# Designing a minibinder against SULFUR DEFICIENCY-INDUCED 1

The target is Protein SULFUR DEFICIENCY-INDUCED 1, from flowering plants (Mesangiospermae).

Target sequence: MKNNNNGCTKKEQLECNYHIIHKLPPGDSPYVRAKYAQLVEKDAEAAIVLFWKAINAGDRVDSALKDMAVVMKQQDRAEEAIEAIKSFRDRCSKQAQESLDNVLIDLYKKCGKLEEQIELLKQKLRMIYQGEVFNGKPTKTARSHGRKFQVTIKQETSRILVLSLFS

Starting binder: QQKKKKKSSSASALVRRALRLLRMLERALIRRVRKRYAKSGNKRAMRKVIKQLRKIFRPLRRAVSQ

Co-folded model of the target and the binder:
């Protein structure tokens, strides 16, 4: 027997909270149902199940993964959130990956996974200065500001790496 | 006329992002030092390493902010 999970599914409650419904995304998709469970019903377990359904259906995967991870964190399920992000991060847009990395940094901190937090932070810094070097023109015009910034970051990042490896 | 350095909103956002990441990394490294020295009990050595970390990160943040 399928448990509707929503002993209030057929309840007009799905339609009742006018103030919250204005904040819901439009439509009737798995993602919309997940947001309703999260924001209106405040049923974290149902929301997580529905966010998984949205992810599996390709329905706003970027948002669904991030929102699910946040709900998982609030439910003291940060380890599950970490694994979900790590498994699906690369399937998300580059913009969403940045948002997910911010969540992941916070999750590592919450779980006491300090080494993972440090490595992710180093990686993000490395990407910034590698991007600046790769795209930075070493020459003239207004690029002198960018060149000084890139050189300084590269030098101090190298010292941080040495310190963290040998101290 | 002194042309203001071209500062795209993208460049300013990059500086802000780098500063935030540097502060987060410094704090995480300090926490790692505290955890590693907690078992040894050598608080004087711990404080020296923390001071050294702050001395590395402070000029980094300054340079990024300019």
């Amino acid at each position: 027997m399928k448990n509707n999970n929503n002993g209030c599914t057929k309840k007009e409650q799905l339609e009742c909270n006018y103030h919250i419904i204005h904040k819901l995304p439009p439509g009737d998709s798995p993602y919309v149902r997940a947001k309703y469970a999260q924001l209106v019903e405040k049923d974290a377990e149902a929301a997580i199940v529905l966010f998984w359904k949205a992810i599996n259906a390709g329905d706003r995967v970027d948002s669904a993964l991030k929102d699910m991870a946040v709900v998982m964190k609030q439910q003291d399920r940060a380890e599950e959130a970490i694994e979900a992000i790590k498994s699906f991060r690369d399937r998300c847009s580059k913009q969403a990956q940045e948002s997910l990395d911010n969540v992941l940094i916070d999750l590592y901190k919450k779980c006491g996974k300090l080494e993972e937090q440090i490595e992710l932070l180093k990686q993000k810094l490395r990407m910034i200065y590698q991007g600046e070097v790769f795209n930075g023109k070493p020459t003239k015009t207004a690029r002198s500001h960018g060149r000084k910034f890139q050189v300084t970051i590269k030098q101090e990042t190298s010292r941080i790496l040495v310190l963290s490896l040998f101290s | 006329q002194q042309k203001k350095k071209k500062k795209s909103s993208s460049a300013s956002a990059l500086v802000r992002r780098a500063l935030r990441l540097l502060r987060m990394l410094e704090r995480a490294l300090i926490r790692r030092v505290r955890k590693r020295y907690a078992k040894s009990g050598n608080k004087r050595a711990m404080r020296k390493v923390i001071k050294q970390l702050r001395k590395i990160f402070r000029p980094l943040r300054r340079a990024v902010s300019q």

All structures and binding effects here are computed predictions, not laboratory measurements.

## 1. Lys5→Pro and Lys35→Asn

In the starting binder, Lys5 lies in a loop with no steady target contact, while Lys35, on helix 1, grazes target Gly112 and Leu114. Mutating both is predicted to be beneficial for binding, and this variant becomes the running best.

Pro5 also stays clear of the target, and Asn35 only brushes target Leu114. Removing two positive charges from a very basic binder may help, as may stiffening the loop, but the contacts do not explain the gain.

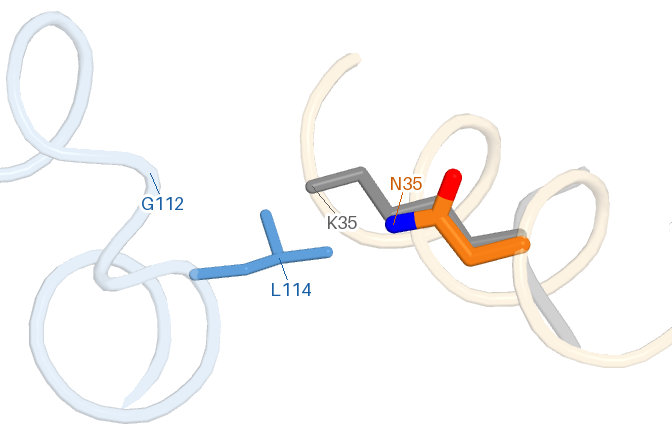
Lys35→Asn beside target Gly112 and Leu114, with the old side chain gray, the new one orange and target residues blue. Dashes in these pictures mark polar contacts in a single prediction; the discussion ignores those that don't recur across predictions.

## 2. Pro5→Ile and Arg17→Leu

Binder Pro5 has no steady partner. Arg17, on helix 1, forms a salt bridge with target Glu98, though it also lies near the like charge of target Lys124. The predicted direction for binding is sharply downward, so the running best stays.

Leu17 packs against target Ile128, and Ile5 finds no partner. The new hydrophobic contact may be a poor trade for the salt bridge, although losing the proline could also contribute.

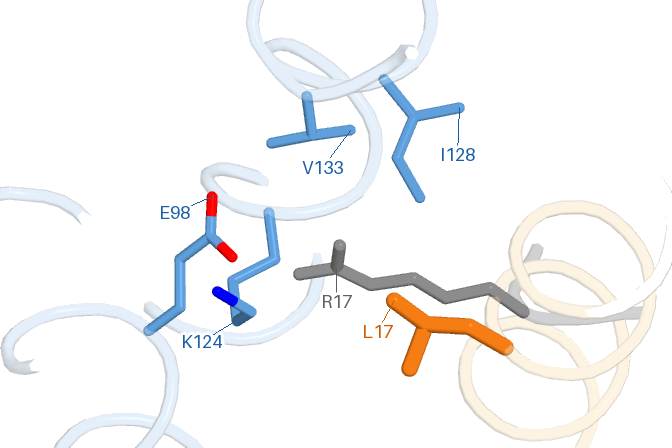
Arg17→Leu with target Glu98, Lys124, Ile128 and Val133.

## 3. Leu25→Val, Leu29→Lys and Arg32→Thr

All three positions are on binder helix 1. Leu25 rests against target Ile118, Leu121 and Lys122, and Leu29 against target Ile118. Arg32 lies along target Leu114 and Ile118, pairs with target Glu115 and hydrogen-bonds to the backbone of target Ser164. These mutations are expected to render the binder far less potent, and they are set aside.

No reliable bound structure emerges. Plausibly, the hydrophobic patch around target Ile118 loses its cover: valine and threonine are shorter than the residues they replace, and lysine brings a charge.

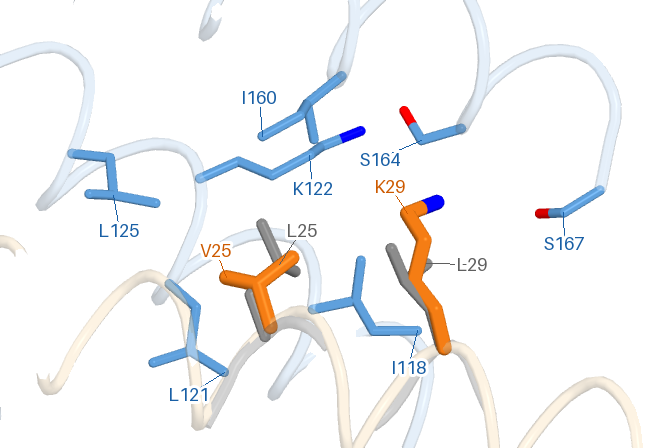
Leu25→Val and Leu29→Lys, overlaid on the earlier pose, with target Ile118, Leu121, Lys122 and Leu125.

## 4. Leu22→Phe, Arg32→Gln and Phe57→Tyr

Binder Leu22, on helix 1, contacts target Leu125, and Phe57, on helix 2, contacts target Ile160. Arg32 makes the interactions just described. After these mutations, the binder is predicted to bind more loosely, and the running best holds.

Phe22 keeps target Leu125 and adds target Ile153, but Tyr57 has no steady contact. Gln32 retains only target Ile118. Being shorter and neutral, glutamine cannot reproduce arginine's mix of packing and polar bonds, which may account for part of the loss.

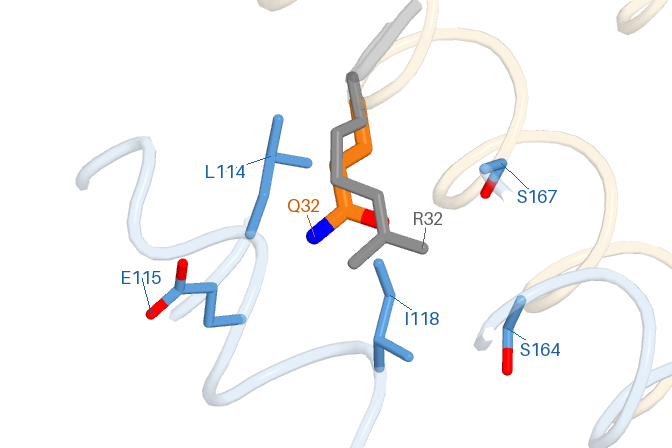
Arg32→Gln with target Leu114, Glu115, Ile118 and Ser164.

## 5. Arg17→Glu, Leu21→Gln and Leu29→Gln

Along binder helix 1, Arg17 pairs with target Glu98, Leu21 sits against target Lys124 and Leu125, and Leu29 meets target Ile118. Placed in the running best, these mutations shift predicted binding very unfavorably and are dropped.

The binder's placement becomes uncertain. Glu17 would face another acid, and the glutamines would put polar amides against largely nonpolar surface. Any of these could be costly.

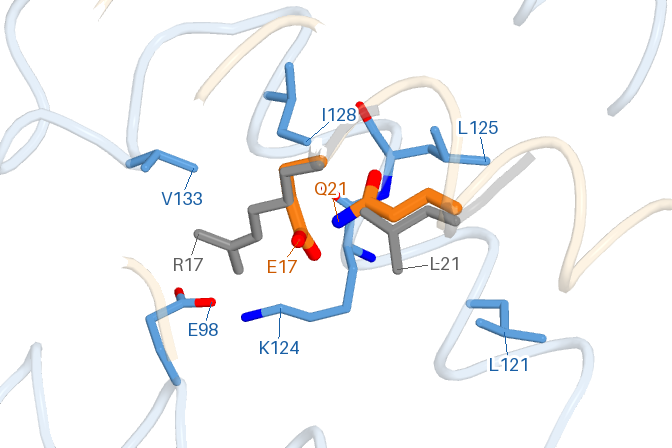
Leu21→Gln and Arg17→Glu, overlaid on the earlier pose, with target Glu98, Lys124 and Leu125.

## 6. Val15→Ile and Leu21→Val

Binder Val15, on helix 1, has no steady target contact, whereas Leu21 touches target Lys124 and Leu125. This variant is predicted to be strongly affinity-lowering and is not kept.

There is no trustworthy pose to inspect, though both mutations look conservative. Valine is shorter than leucine and branches at the beta carbon, which suits helices less well. Leu21→Val is therefore the likelier cause, but it is not tested alone.

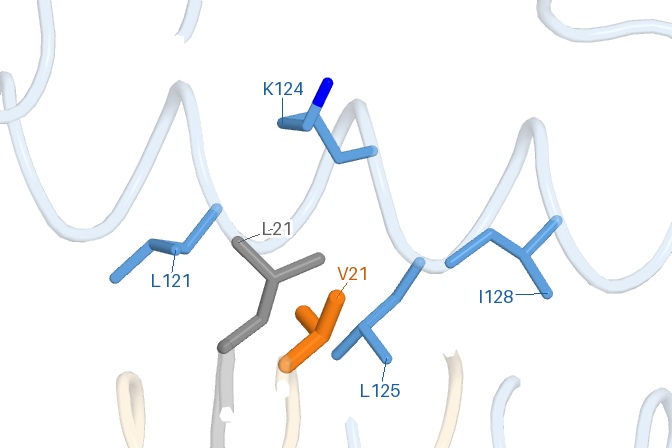
Leu21→Val with target Leu121, Lys124, Leu125 and Ile128.

## 7. Arg17→Lys and Ala28→Tyr

Binder Arg17 bridges to target Glu98, and Ala28, further along helix 1, sets its methyl group against target Ile118. The pair of mutations is expected to be highly detrimental to binding, leaving the running best unchanged.

No dependable complex is predicted. Where an alanine already reaches the target, there is probably little room for a tyrosine ring. Lys17 preserves the charge but may not preserve the salt bridge's geometry.

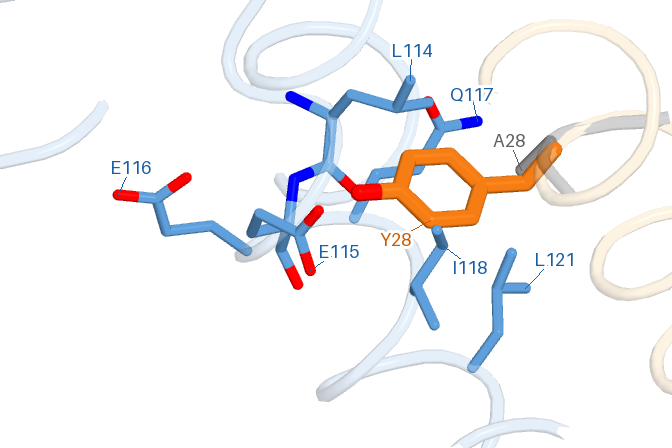
Ala28→Tyr, overlaid on the earlier pose, with target Leu114, Gln117, Ile118 and Leu121.

## 8. Ile56→Leu and Phe57→Ser

On binder helix 2, Ile56 contacts target Leu163 and Phe57 contacts target Ile160. Predicted binding moves neither clearly up nor down, and the running best keeps its place.

The pose shifts, with Leu56 still against target Leu163 and Ser57 out of steady contact. Losing a whole aromatic ring at so little cost suggests that Phe57 is not essential, at least alongside Leu56.

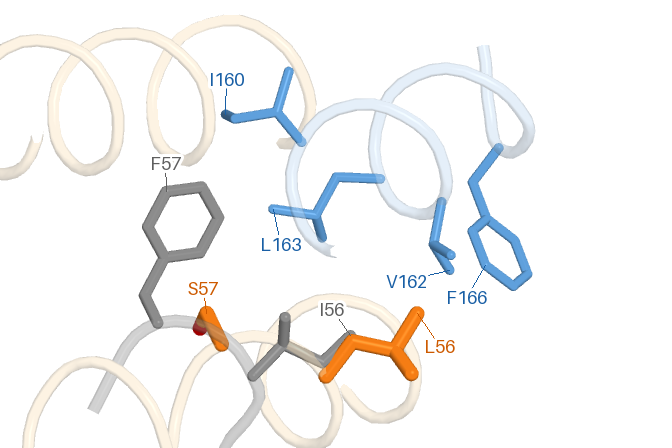
Ile56→Leu and Phe57→Ser with target Ile160, Val162, Leu163 and Phe166.

## 9. Pro5→Val and Arg32→Lys

Binder Pro5 makes no steady contact, while Arg32 engages target Leu114, Glu115, Ile118 and the Ser164 backbone. These mutations are predicted to leave the binder much less potent, and neither is retained.

Val5 has no partner. Lys32 keeps the salt bridge and still touches target Ile118, but loses target Leu114 and the backbone hydrogen bond. As the pose shifts, binder Ile56 gains target Glu156 and binder Leu60 gains target Ile153. Charge alone may be insufficient at position 32, where arginine's guanidinium offers more reach and more hydrogen bonds. As in variant 2, however, the lost proline could share responsibility.

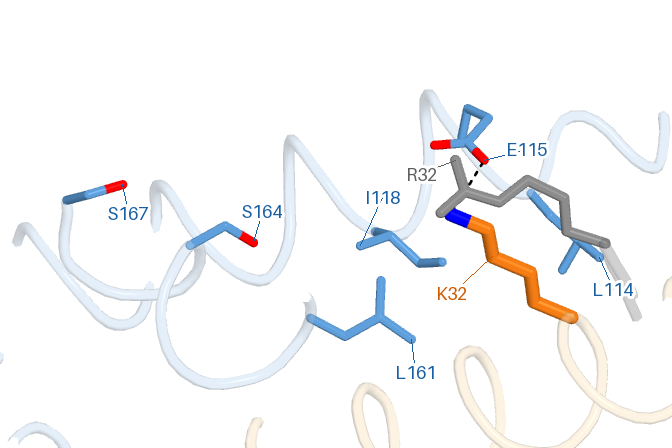
Arg32→Lys with target Leu114, Glu115, Ile118 and Ser164.

## 10. Met24→Gln, Arg32→Asn and Phe57→Leu

Binder Met24, on helix 1, lies against target Leu121. Arg32 pairs with target Glu115 amid its other contacts, and Phe57 touches target Ile160. After these mutations, the binder is expected to bind far more loosely, so they are discarded.

The prediction settles on no clear pose. Since position 57 tolerates serine in variant 8, suspicion falls on helix 1, where Gln24 is polar beside a leucine and Asn32 is short and uncharged.

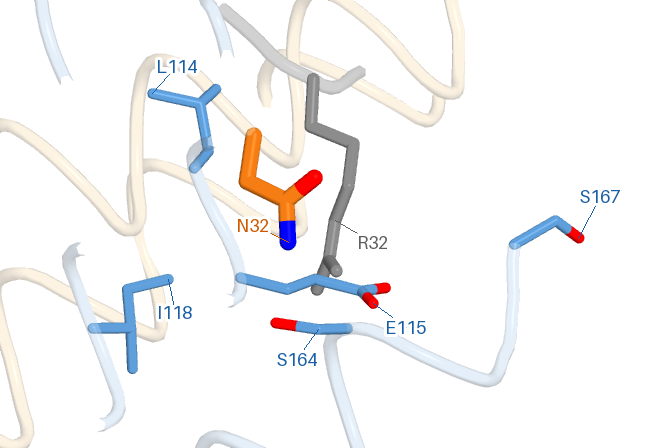
Arg32→Asn with target Leu114, Glu115, Ile118 and Ser164.

## 11. Leu21→Pro and Val64→Ile

Binder Leu21 meets target Lys124 and Leu125, and Val64, near the end of helix 2, meets target Phe149. In the running best, these mutations cause a large unfavorable shift in predicted binding and are not adopted.

No reliable pose results. Proline lacks the amide hydrogen that a helix needs, so it probably distorts helix 1 as well as removing leucine's packing. The effect of Ile64 cannot be separated.

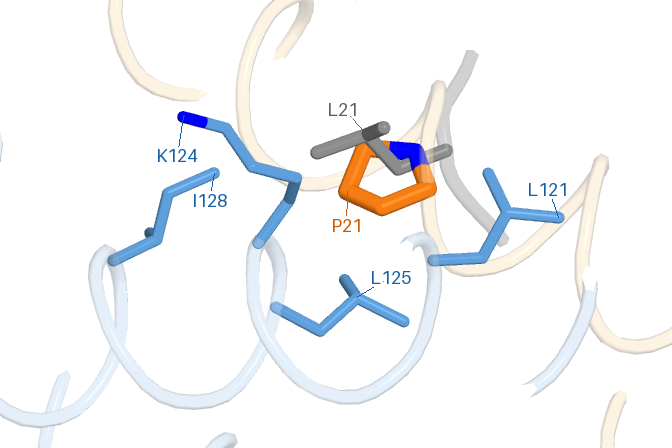
Leu21→Pro, overlaid on the earlier pose, with target Leu121, Lys124, Leu125 and Ile128.

## 12. Ala18→Glu, Leu21→Ile and Ile56→Glu

Binder Ala18, on helix 1, lightly touches target Leu125 and Ile128. Leu21 contacts target Lys124 and Leu125, and Ile56 contacts target Leu163. This variant is predicted to lower affinity greatly, and the running best stands.

The bound arrangement is unresolved. Both glutamates would bring charge to hydrophobic surfaces, likely paying to shed water with little in return. Ile21 adds beta branching, as valine does.

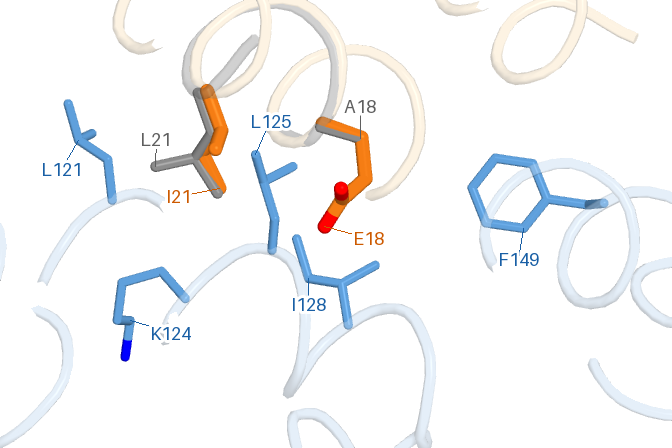
Ala18→Glu and Leu21→Ile, overlaid on the earlier pose, with target Lys124, Leu125, Ile128 and Phe149.

## 13. Leu21→Val and Val64→Leu

Binder Leu21 rests on target Lys124 and Leu125, and Val64 on target Phe149. Together the mutations are computed to be very detrimental to binding, and they are left behind.

Again no pose is dependable. Leu21→Val has now fared badly with two different companions, which strengthens the inference that leucine's shape matters here. Extra bulk at position 64 may also contribute.

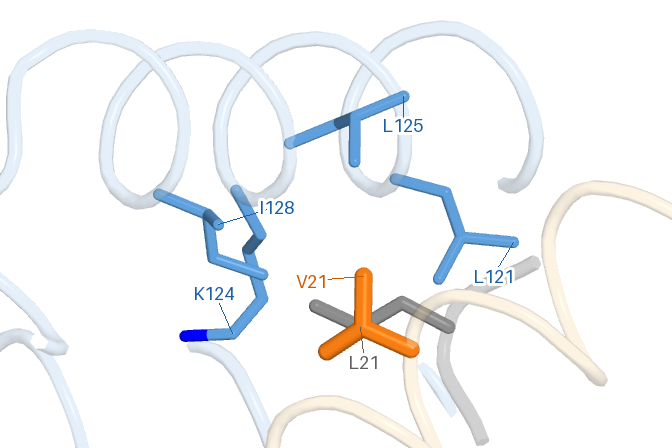
Leu21→Val among target Leu121, Lys124, Leu125 and Ile128.

## 14. Leu29→Ile and Asn35→His

Binder Leu29 contacts target Ile118, and Asn35 skims target Leu114. The expected direction for binding is downward, so the running best remains.

Ile29 and His35 keep the same partners, so the contacts do not explain the decline. Isoleucine's weaker preference for helices is one possibility.

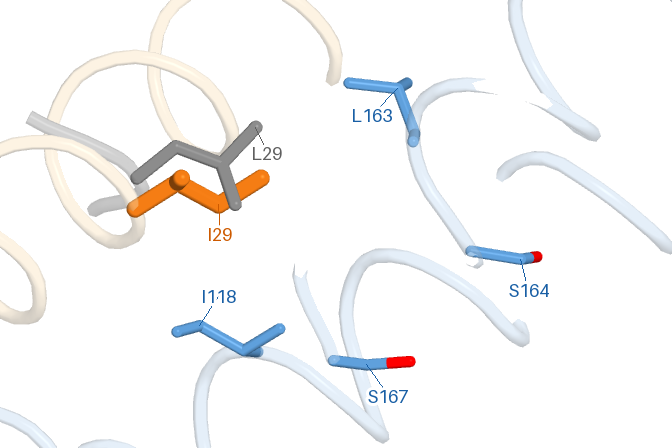
Leu29→Ile with target Ile118, Leu163, Ser164 and Ser167.

## 15. Leu29→Phe and Ile56→Leu

Binder Leu29 sits against target Ile118, and Ile56 against target Leu163. These mutations are predicted to make the binder less potent, and they are not carried forward.

Phe29 keeps target Ile118 and reaches target Ser167, but the pose shifts and Leu56 loses steady contact. Binder Leu14 gains target Glu132, while binder Arg36 leaves target Ser167 and binder Arg17 parts from target Glu98 and Lys124. The larger ring may push the binder out of register, costing a distant salt bridge, though Leu56 also accompanies a shift in variant 8.

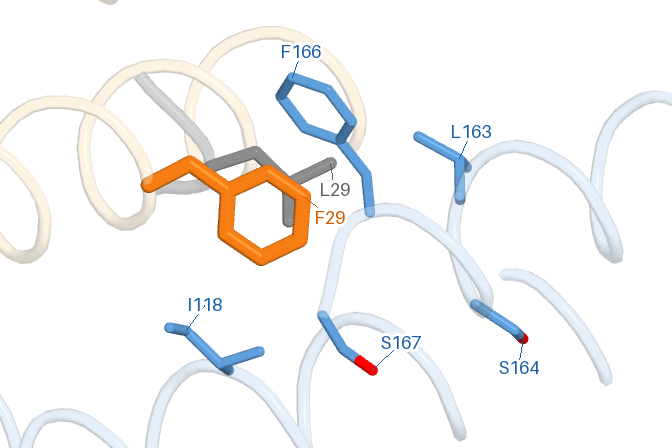
Leu29→Phe with target Ile118, Leu163, Phe166 and Ser167.

## 16. Leu22→Met and Ala28→His

Binder Leu22 touches target Leu125, and Ala28 touches target Ile118. After both mutations, the binder is predicted to bind much more loosely, and the running best is unchanged.

No convincing pose is found. Like tyrosine in variant 7, histidine probably crowds the narrow space at position 28. Methionine is the milder substitution, but its share is unknown.

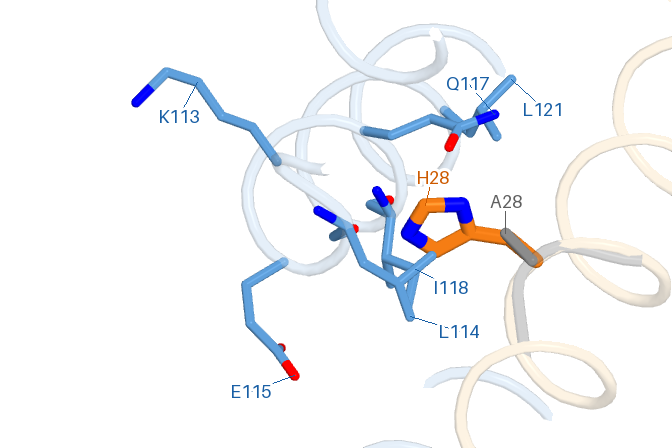
Ala28→His, overlaid on the earlier pose, with target Leu114, Gln117, Ile118 and Leu121.

## 17. Gln1→Leu, Leu60→Asn and Val64→Ala

Binder Gln1, in the opening loop, has no steady partner. On helix 2, Leu60 contacts target Glu156 and Val64 contacts target Phe149. Placed in the running best, these mutations shift predicted binding favorably, and this variant takes over.

Leu1 and Ala64 make no steady contact, and Asn60 only grazes target Gln155 and Arg159. The pose shifts: binder Leu22 gains target Ile160, while binder Arg36 leaves target Ser167. Smaller side chains on helix 2 may let helix 1 settle more snugly, and asparagine may suit its polar neighbors better than leucine. No single mutation can be credited.

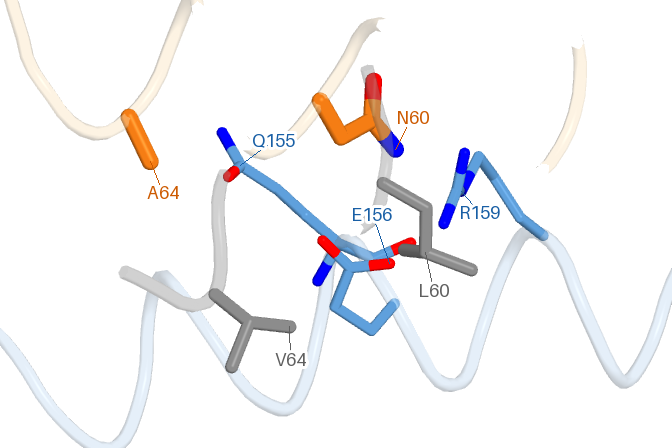
Leu60→Asn and Val64→Ala with target Gln155, Glu156 and Arg159, the old binder overlaid on the new pose.

## What this target wants

Variant 17 is the overall best. It carries Gln1→Leu, Lys5→Pro, Lys35→Asn, Leu60→Asn and Val64→Ala, has a confidently modelled interface and is predicted to bind far better than the start.

Final binder: LQKKPKKSSSASALVRRALRLLRMLERALIRRVRNRYAKSGNKRAMRKVIKQLRKIFRPNRRAASQ

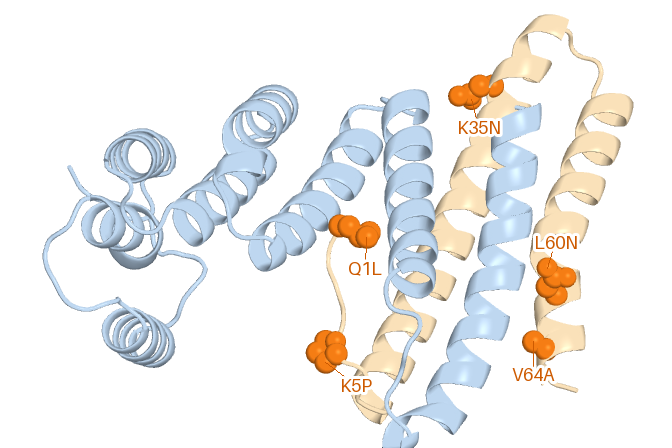
The whole final complex, with the target pale blue, the binder pale orange and side chains that differ from the start as orange spheres.

The predictions favor an intact hydrophobic stripe along binder helix 1. Leu21, Leu22, Met24, Leu25 and Leu29 together cover target Ile118, Leu121, Leu125 and Ile160, while binder Leu14 and Val15 reach target Phe149. Small side chains appear best at binder positions 18 and 28. Two binder arginines flank the stripe, with Arg17 pairing with target Glu98 and Arg32 with target Glu115.

Helix 2 appears more adaptable. Binder Ile56 packs against target Leu163 and makes a backbone hydrogen bond with target Arg159, while binder Phe57 adds packing that seems dispensable. The best design has a small polar residue at position 60 and alanine at 64.

The predictions disfavor polar or charged residues in the stripe, proline or beta branching at position 21, rings at 28, and replacing either arginine, even with lysine. Because every variant combines mutations, these preferences remain inferences.